# Editing a minibinder against UPF0292 protein ENI32_06615

The target, UPF0292 protein ENI32_06615 from Methanomicrobia (possibly one domain of it): MNGQERLERIQEVLIEIDERLENGAILIVEGKKDRESLLRLGIRDSIMMVSQMPLLDLSEAVYRNTKDVILLTDWDRRGDQIASLISKYLRSMGLIPDCRLRGILRALVKKEIKDVESLDKYVMRLESSIKGWPPTGLSSDYHSTHSHIPELRS

The starting design, an 87-residue minibinder: MSEEERERRRILEELKAELEEEIRSPNPDPERLYRLKKRIRRLIRRSKDEEFKRALRSLYVQVLSALRSRFNSRDEVAAFFRRMRRQ

Predicted starting complex, target first:
Amino acid sequence: MNGQERLERIQEVLIEIDERLENGAILIVEGKKDRESLLRLGIRDSIMMVSQMPLLDLSEAVYRNTKDVILLTDWDRRGDQIASLISKYLRSMGLIPDCRLRGILRALVKKEIKDVESLDKYVMRLESSIKGWPPTGLSSDYHSTHSHIPELRS
Amino acid sequence: MSEEERERRRILEELKAELEEEIRSPNPDPERLYRLKKRIRRLIRRSKDEEFKRALRSLYVQVLSALRSRFNSRDEVAAFFRRMRRQ
Repeated sequence: MNGQERLERIQEVLIEIDERLENGAILIVEGKKDRESLLRLGIRDSIMMVSQMPLLDLSEAVYRNTKDVILLTDWDRRGDQIASLISKYLRSMGLIPDCRLRGILRALVKKEIKDVESLDKYVMRLESSIKGWPPTGLSSDYHSTHSHIPELRS
Repeated sequence: MSEEERERRRILEELKAELEEEIRSPNPDPERLYRLKKRIRRLIRRSKDEEFKRALRSLYVQVLSALRSRFNSRDEVAAFFRRMRRQ
């Protein structure tokens, strides 16, 4: 798989996440920097963080608010453990979370990064490495042209 | 170049121009960006042309980034999308 194919598949994942969050899904990440990375990629702030409360309390809060949960913890041993434990809690409540998208992204980043916090920069590196990107013909410095990113609270 | 290819190029240029207008605006309109996003998504779902869909997906992600950058807080984001649902 070349870099352009990899980027295109990451974009498909981001679009699926955006659409599901608009329809009421909740995305779970580990911490604030992971959330900030996804927000920079344009993902809406329907994001809850493992770091904001005990895992059982988090799982209960998520269960009360949605039927669609996407787990996107880091691609390391700790991230695997967190995903497994939240999945166990949610399944005991009758909700099966989506771990598929996490697995797809893990395969696409191919050990180049191990955390979600680095995903936005990884995408930017892929974009800059592709001749003629983006296919729309818009400026390649789009992100830097919008340099003032609003301060994220919470 | 076929008539369909010309039309697809015309559509892409229109979408790019609308996004560029909002990016360069001193007062960007998040409702216009939201509607642009929805229109692009609809085109992606309807099209069978892979080159066109590739360009549309790239543009969709750029619109997402532009839309997200218009809000200063989680509360603003929540209020905006609640309002857009009622429309």

The site centred on a target helix bearing the acids E8, E12, D18, E19 and E22 around the nonpolar L14 and I15. It extended over L39 to I47 and a loop region from W133 to H146. The binder's helices 2 and 3 faced the acidic stretch, helix 1 met the loop region, and helix 4 lay by the target's R44 and D45.

All structures and changes in binding described here came from computation, with nothing measured. Each variant was built on and compared with the best design so far, called the template.

## 1. R57E and Y60L

With R57E and Y60L, both in helix 3, the variant ranked lower. R57 had formed a salt bridge with the target's E12 and packed on I15, whereas glutamate put a negative charge beside E12. Leucine kept Y60's contact with I15 but had no hydroxyl to hydrogen-bond to the target's D18. The binder adopted a different pose, and either edit could have been responsible.

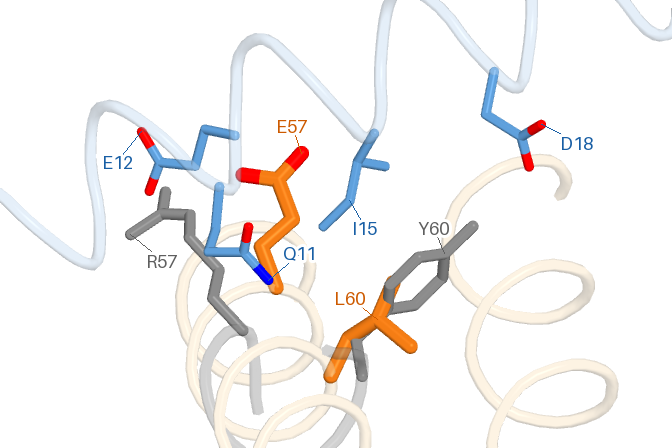
R57E and Y60L near target Q11, E12, I15 and D18, with old side chains gray, new ones orange and target residues blue. Here and below, any dashes link polar atoms that lie close in one sampled model; the text counts only contacts that most of the models share.

## 2. R57H and N72D

Pairing R57H with the loop edit N72D ranked far lower. Histidine packed on the target's E8, Q11 and E12 and hydrogen-bonded to the E8 backbone, but this shorter, mostly neutral side chain made no salt bridge. N72 had only grazed the target's tail, and aspartate found no lasting contact. The pose changed, with the lost charge at 57 a plausible cause.

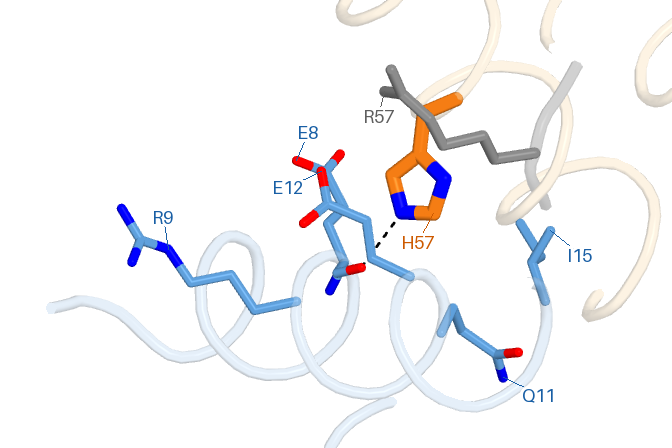
R57H with target E8, Q11, E12 and I15.

## 3. K37R and V77F

K37R in helix 2 and V77F in helix 4 gave a lower rank. Arginine preserved K37's salt bridges to the target's D18 and E22, and phenylalanine packed on target R44, where valine had only brushed D45. Nearby, the binder's Y34 stopped packing on E22 and its K38 lost the bridge to that acid, while its R41 gained one. That reshuffling may have outweighed the new packing.

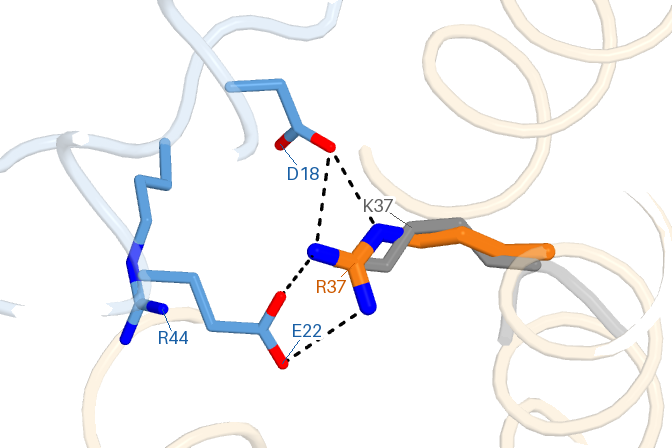
K37R beside target D18, E22 and R44.

## 4. R57K and F81V

The variant carrying R57K and F81V ranked higher. Lysine kept arginine's contacts with the target's E12 and I15 and added packing and a salt bridge with E8, so its flexible chain apparently suited the space between these acids. In helix 4, valine still packed on target R44. The pose shifted, and the binder's R74 lost its hydrogen bond to the target's I47 backbone. Both edits entered the template.

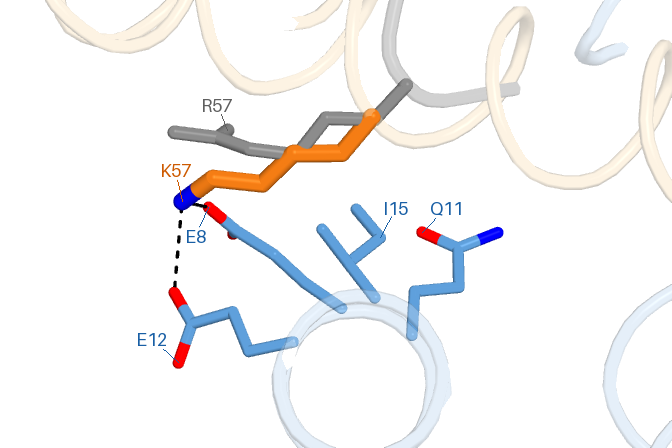
R57K among target E8, Q11, E12 and I15.

## 5. L64S and S65F

Together, L64S and S65F in helix 3 ranked far lower, and no reliable pose emerged. L64 had packed on the target's D18 and G42, while S65 sat lightly against its R40 and L41. Serine may have left a cavity at 64, or phenylalanine may have been too bulky at 65.

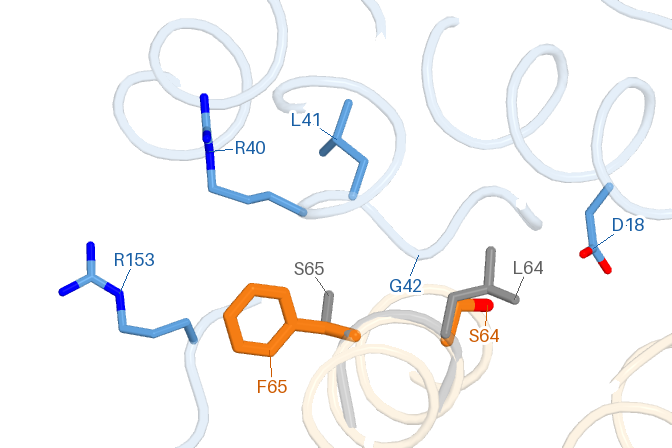
L64S and S65F, laid onto the template's pose, near target D18, R40, L41 and G42.

## 6. Y34W and V81W

A far lower rank followed Y34W in helix 2 and V81W in helix 4. Y34 had packed on and hydrogen-bonded to the target's E22, but tryptophan, lacking that hydroxyl, held no stable contact. W81 lay on target G42 instead of R44. The pose shifted and helix 2's salt bridges rearranged, suggesting that at least one of the large rings fitted poorly.

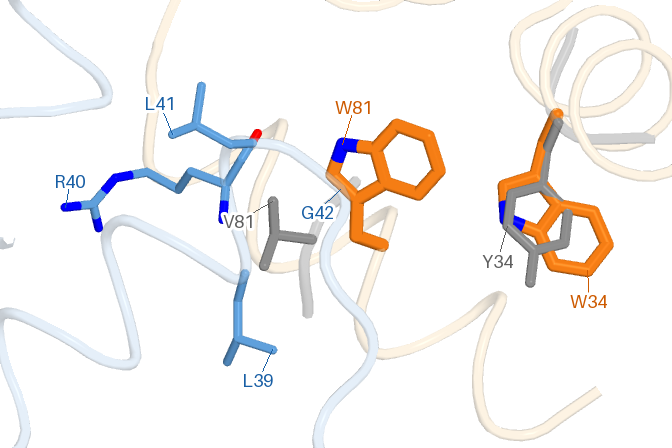
Y34W and V81W, with the old binder laid onto the new pose, and target L39 to G42.

## 7. I23W and V81I

I23W in helix 1, combined with V81I, ranked far lower. Position 23 merely traded a glancing contact with the target's L152 for one with T145, so the extra bulk bought little. Isoleucine lost valine's packing on target R44, and in the shifted pose the binder's K57 lost its bridge to target E8.

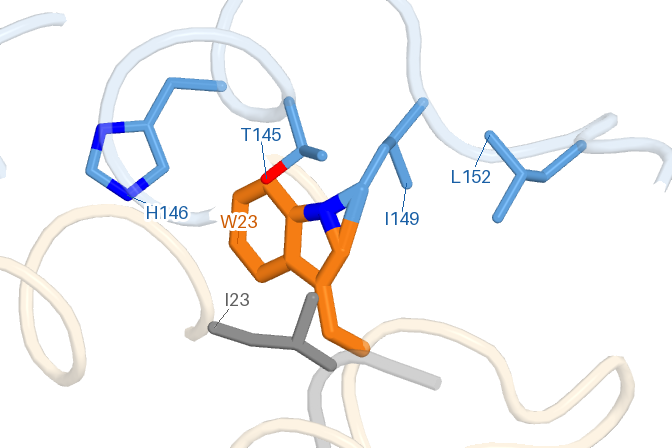
I23W near target T145, H146, I149 and L152.

## 8. E20L and Y60H

E20L in helix 1 and Y60H in helix 3 left the design ranked far lower. Leucine packed on the target's T136, where glutamate had skimmed G137 and L138. Histidine, like leucine earlier at 60, retained target I15 but lost D18, and the pose again changed. Tyrosine's length and hydroxyl seemed suited to spanning the two.

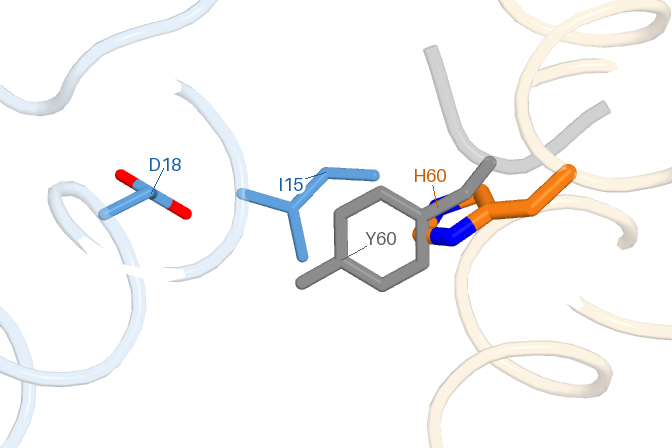
Y60H with target I15 and D18.

## 9. K37N and M84Q

This variant, K37N with M84Q, ranked far lower and could not be placed confidently on the target. K37 had bridged the target's D18 and E22, which a short, neutral asparagine cannot do. M84 in helix 4 had no regular target contact, making the lost charge the likelier cause, though an effect on the fold remained possible.

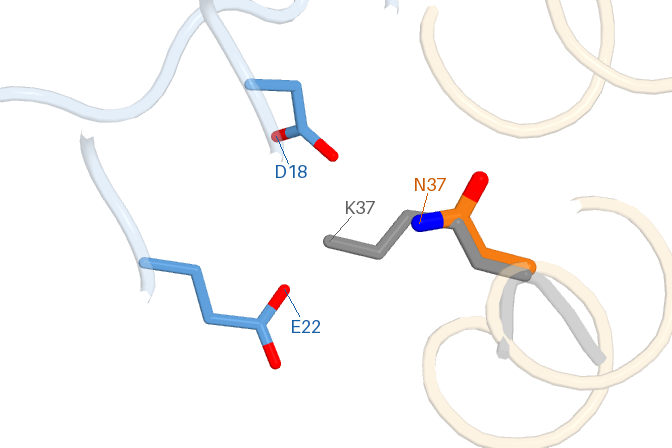
K37N, laid onto the template's pose, beside target D18 and E22.

## 10. E20D, I23L and I44V

E20D and I23L in helix 1, plus I44V in helix 2, ranked far lower, with no dependable pose. The original residues had made only marginal contact with the target's G137 and L138, L152, and I15, respectively. The contacts did not explain so large a drop from such conservative edits.

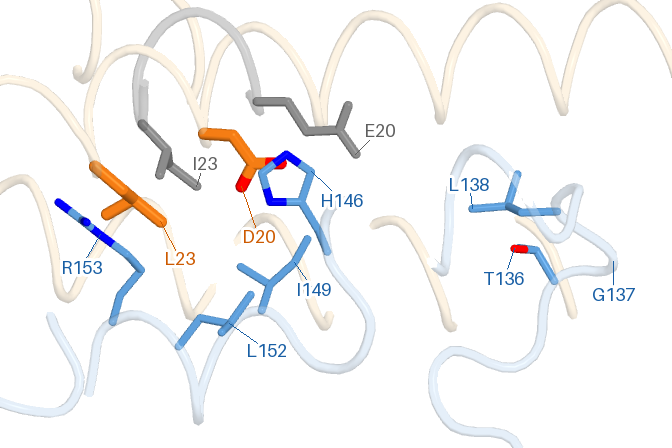
E20D and I23L near target T136, G137, L138, H146 and L152.

## 11. K57Y and R68L

The helix 3 edits K57Y and R68L produced a far lower rank and no trustworthy pose. Tyrosine removed the charge that had paired with the target's E8 and E12, echoing the earlier losses at 57. Leucine replaced an arginine that had packed on target L39, and its share of the drop was unclear.

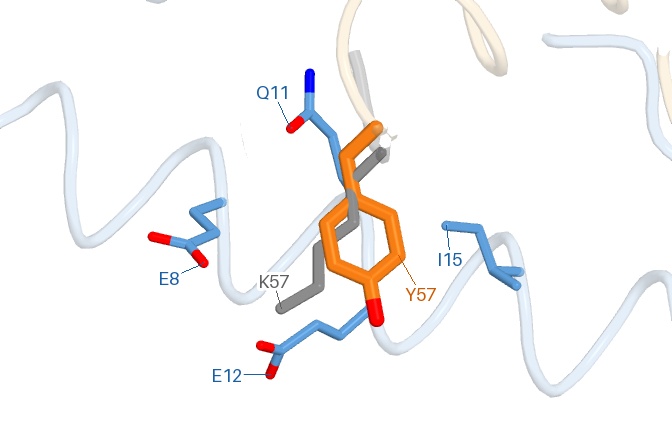
K57Y, laid onto the template's pose, among target E8, Q11, E12 and I15.

## 12. Q62H and V81F

Q62H in helix 3, with V81F restoring the original residue, ranked higher. Glutamine had scarcely reached the target's P135, whereas histidine packed on W133 and Y142, its flat ring a reasonable match for those aromatics. F81 packed on target R44, as valine had. As the pose shifted, the binder's E20, S58 and R68 gained packing on target L138, W133 and G42, respectively. Both edits were carried forward.

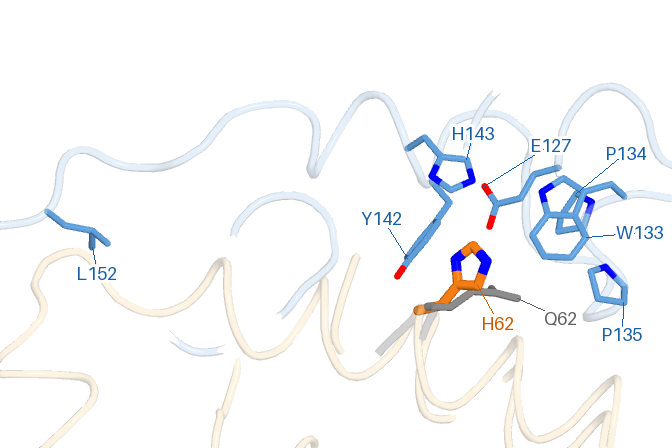
Q62H with target E127, W133, P135 and Y142.

## 13. S73E and R74H

The rank was lower for S73E and R74H, where a loop entered helix 4. Neither residue at 73 engaged the target. R74 had formed a salt bridge with target D45, despite the like charge of R35 nearby, and histidine held no contact. The pose shifted, and the binder's Y34 let go of target E22. Losing the D45 bridge probably contributed.

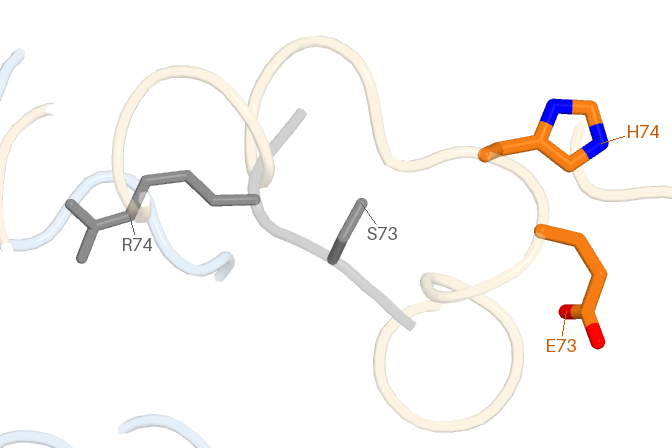
S73E and R74H, with the old binder laid onto the new pose and no target residue close enough to draw.

## 14. I23E, L64M and R68Q

I23E in helix 1, with L64M and R68Q in helix 3, ranked higher. Position 23 exchanged packing on the target's Y142 for packing and a hydrogen bond with H146. The longer, flexible methionine kept leucine's contacts with target D18 and G42 and also reached the nonpolar L14 and I43. Glutamine stayed on target L39 and G42, though not L152, so charge seemed dispensable at 68.

The binder's S65 gained a hydrogen bond to the target's R40 backbone, while its K37 lost the E22 bridge and its K16 and E20 lost contacts with the target's loop. No edit could be credited alone, and all three joined the template.

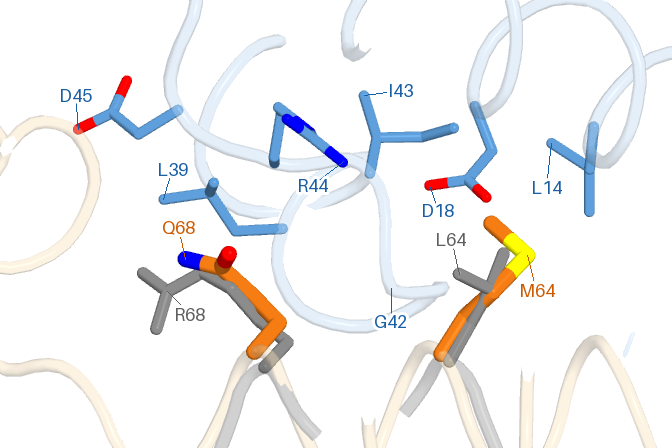
L64M and R68Q with target L14, D18, L39, G42 and I43.

## 15. R54K and R74Y

With R54K in helix 3 and R74Y in helix 4, the design ranked far lower. Lysine kept the salt bridge to the target's E8 but lost Q4, and the binder's K57 came away from E8. Tyrosine packed on target D45, L152 and R153, giving up R74's bridge to D45 and hydrogen bond to the I47 backbone. The added packing apparently could not offset these losses.

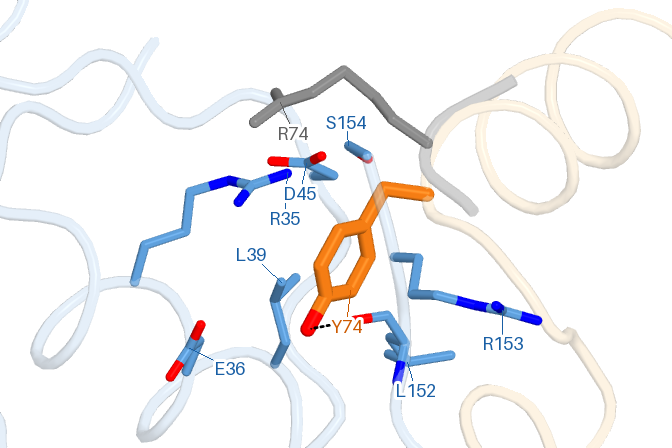
R74Y, with the old binder laid onto the new pose, near target R35, D45, L152 and R153.

## 16. E51Q and L59N

E51Q and L59N, both in helix 3, ranked about level with the template. Position 51 had no persistent target contact either way. Asparagine lost leucine's packing on the target's L138, and the binder's S65 lost a hydrogen bond to the target's L41 backbone, suggesting that neither contact was essential. The edits were not kept.

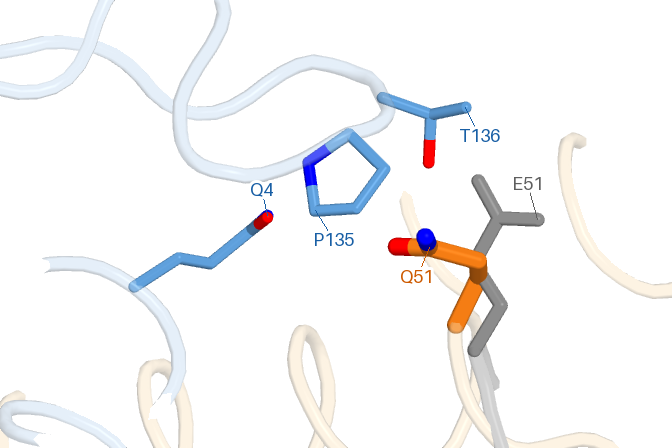
E51Q near target Q4, P135 and T136.

## The final design

Variant 14 was the best overall and ranked far higher than the start, with a confidently predicted interface. It carried I23E, R57K, Q62H, L64M and R68Q.

Final sequence: MSEEERERRRILEELKAELEEEERSPNPDPERLYRLKKRIRRLIRRSKDEEFKRALKSLYVHVMSALQSRFNSRDEVAAFFRRMRRQ

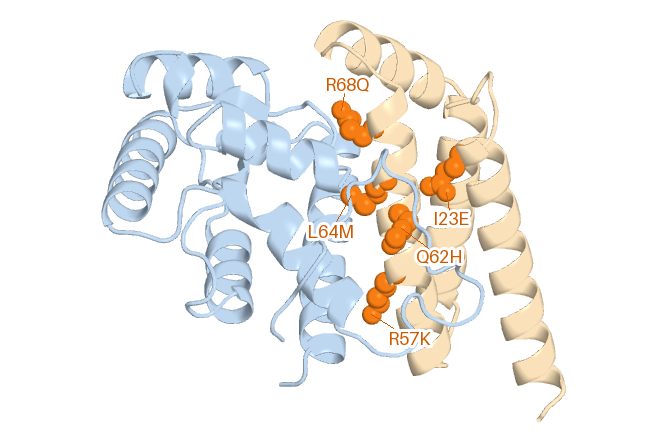
The final complex, with the target pale blue, the binder pale orange and side chains that differ from the start as orange spheres.

## What this target wants

Edits always came in groups, so each preference is an inference. The predictions favored long, positive side chains facing the target's acids: the binder's R54 and K57 at E8 and E12, its K37, K38 and R41 along D18, E19 and E22, and its R74 at D45. They also favored tyrosines at binder positions 60 and 34, hydrogen-bonding to target D18 and E22.

Elsewhere, the favored pattern was methionine at binder position 64, reaching target L14 and I43, with a small serine at 65 against the target's backbone and glutamine at 68. Toward the target's far loop, it was histidine at 62 by Y142 and E127, and glutamate at 23 by H146. Phenylalanine or valine at 81 could pack on target R44.

The predictions argued against removing the positive charge at 37, 57 or 74, replacing either tyrosine, introducing tryptophan at 23 or 81, or shrinking 64 while enlarging 65.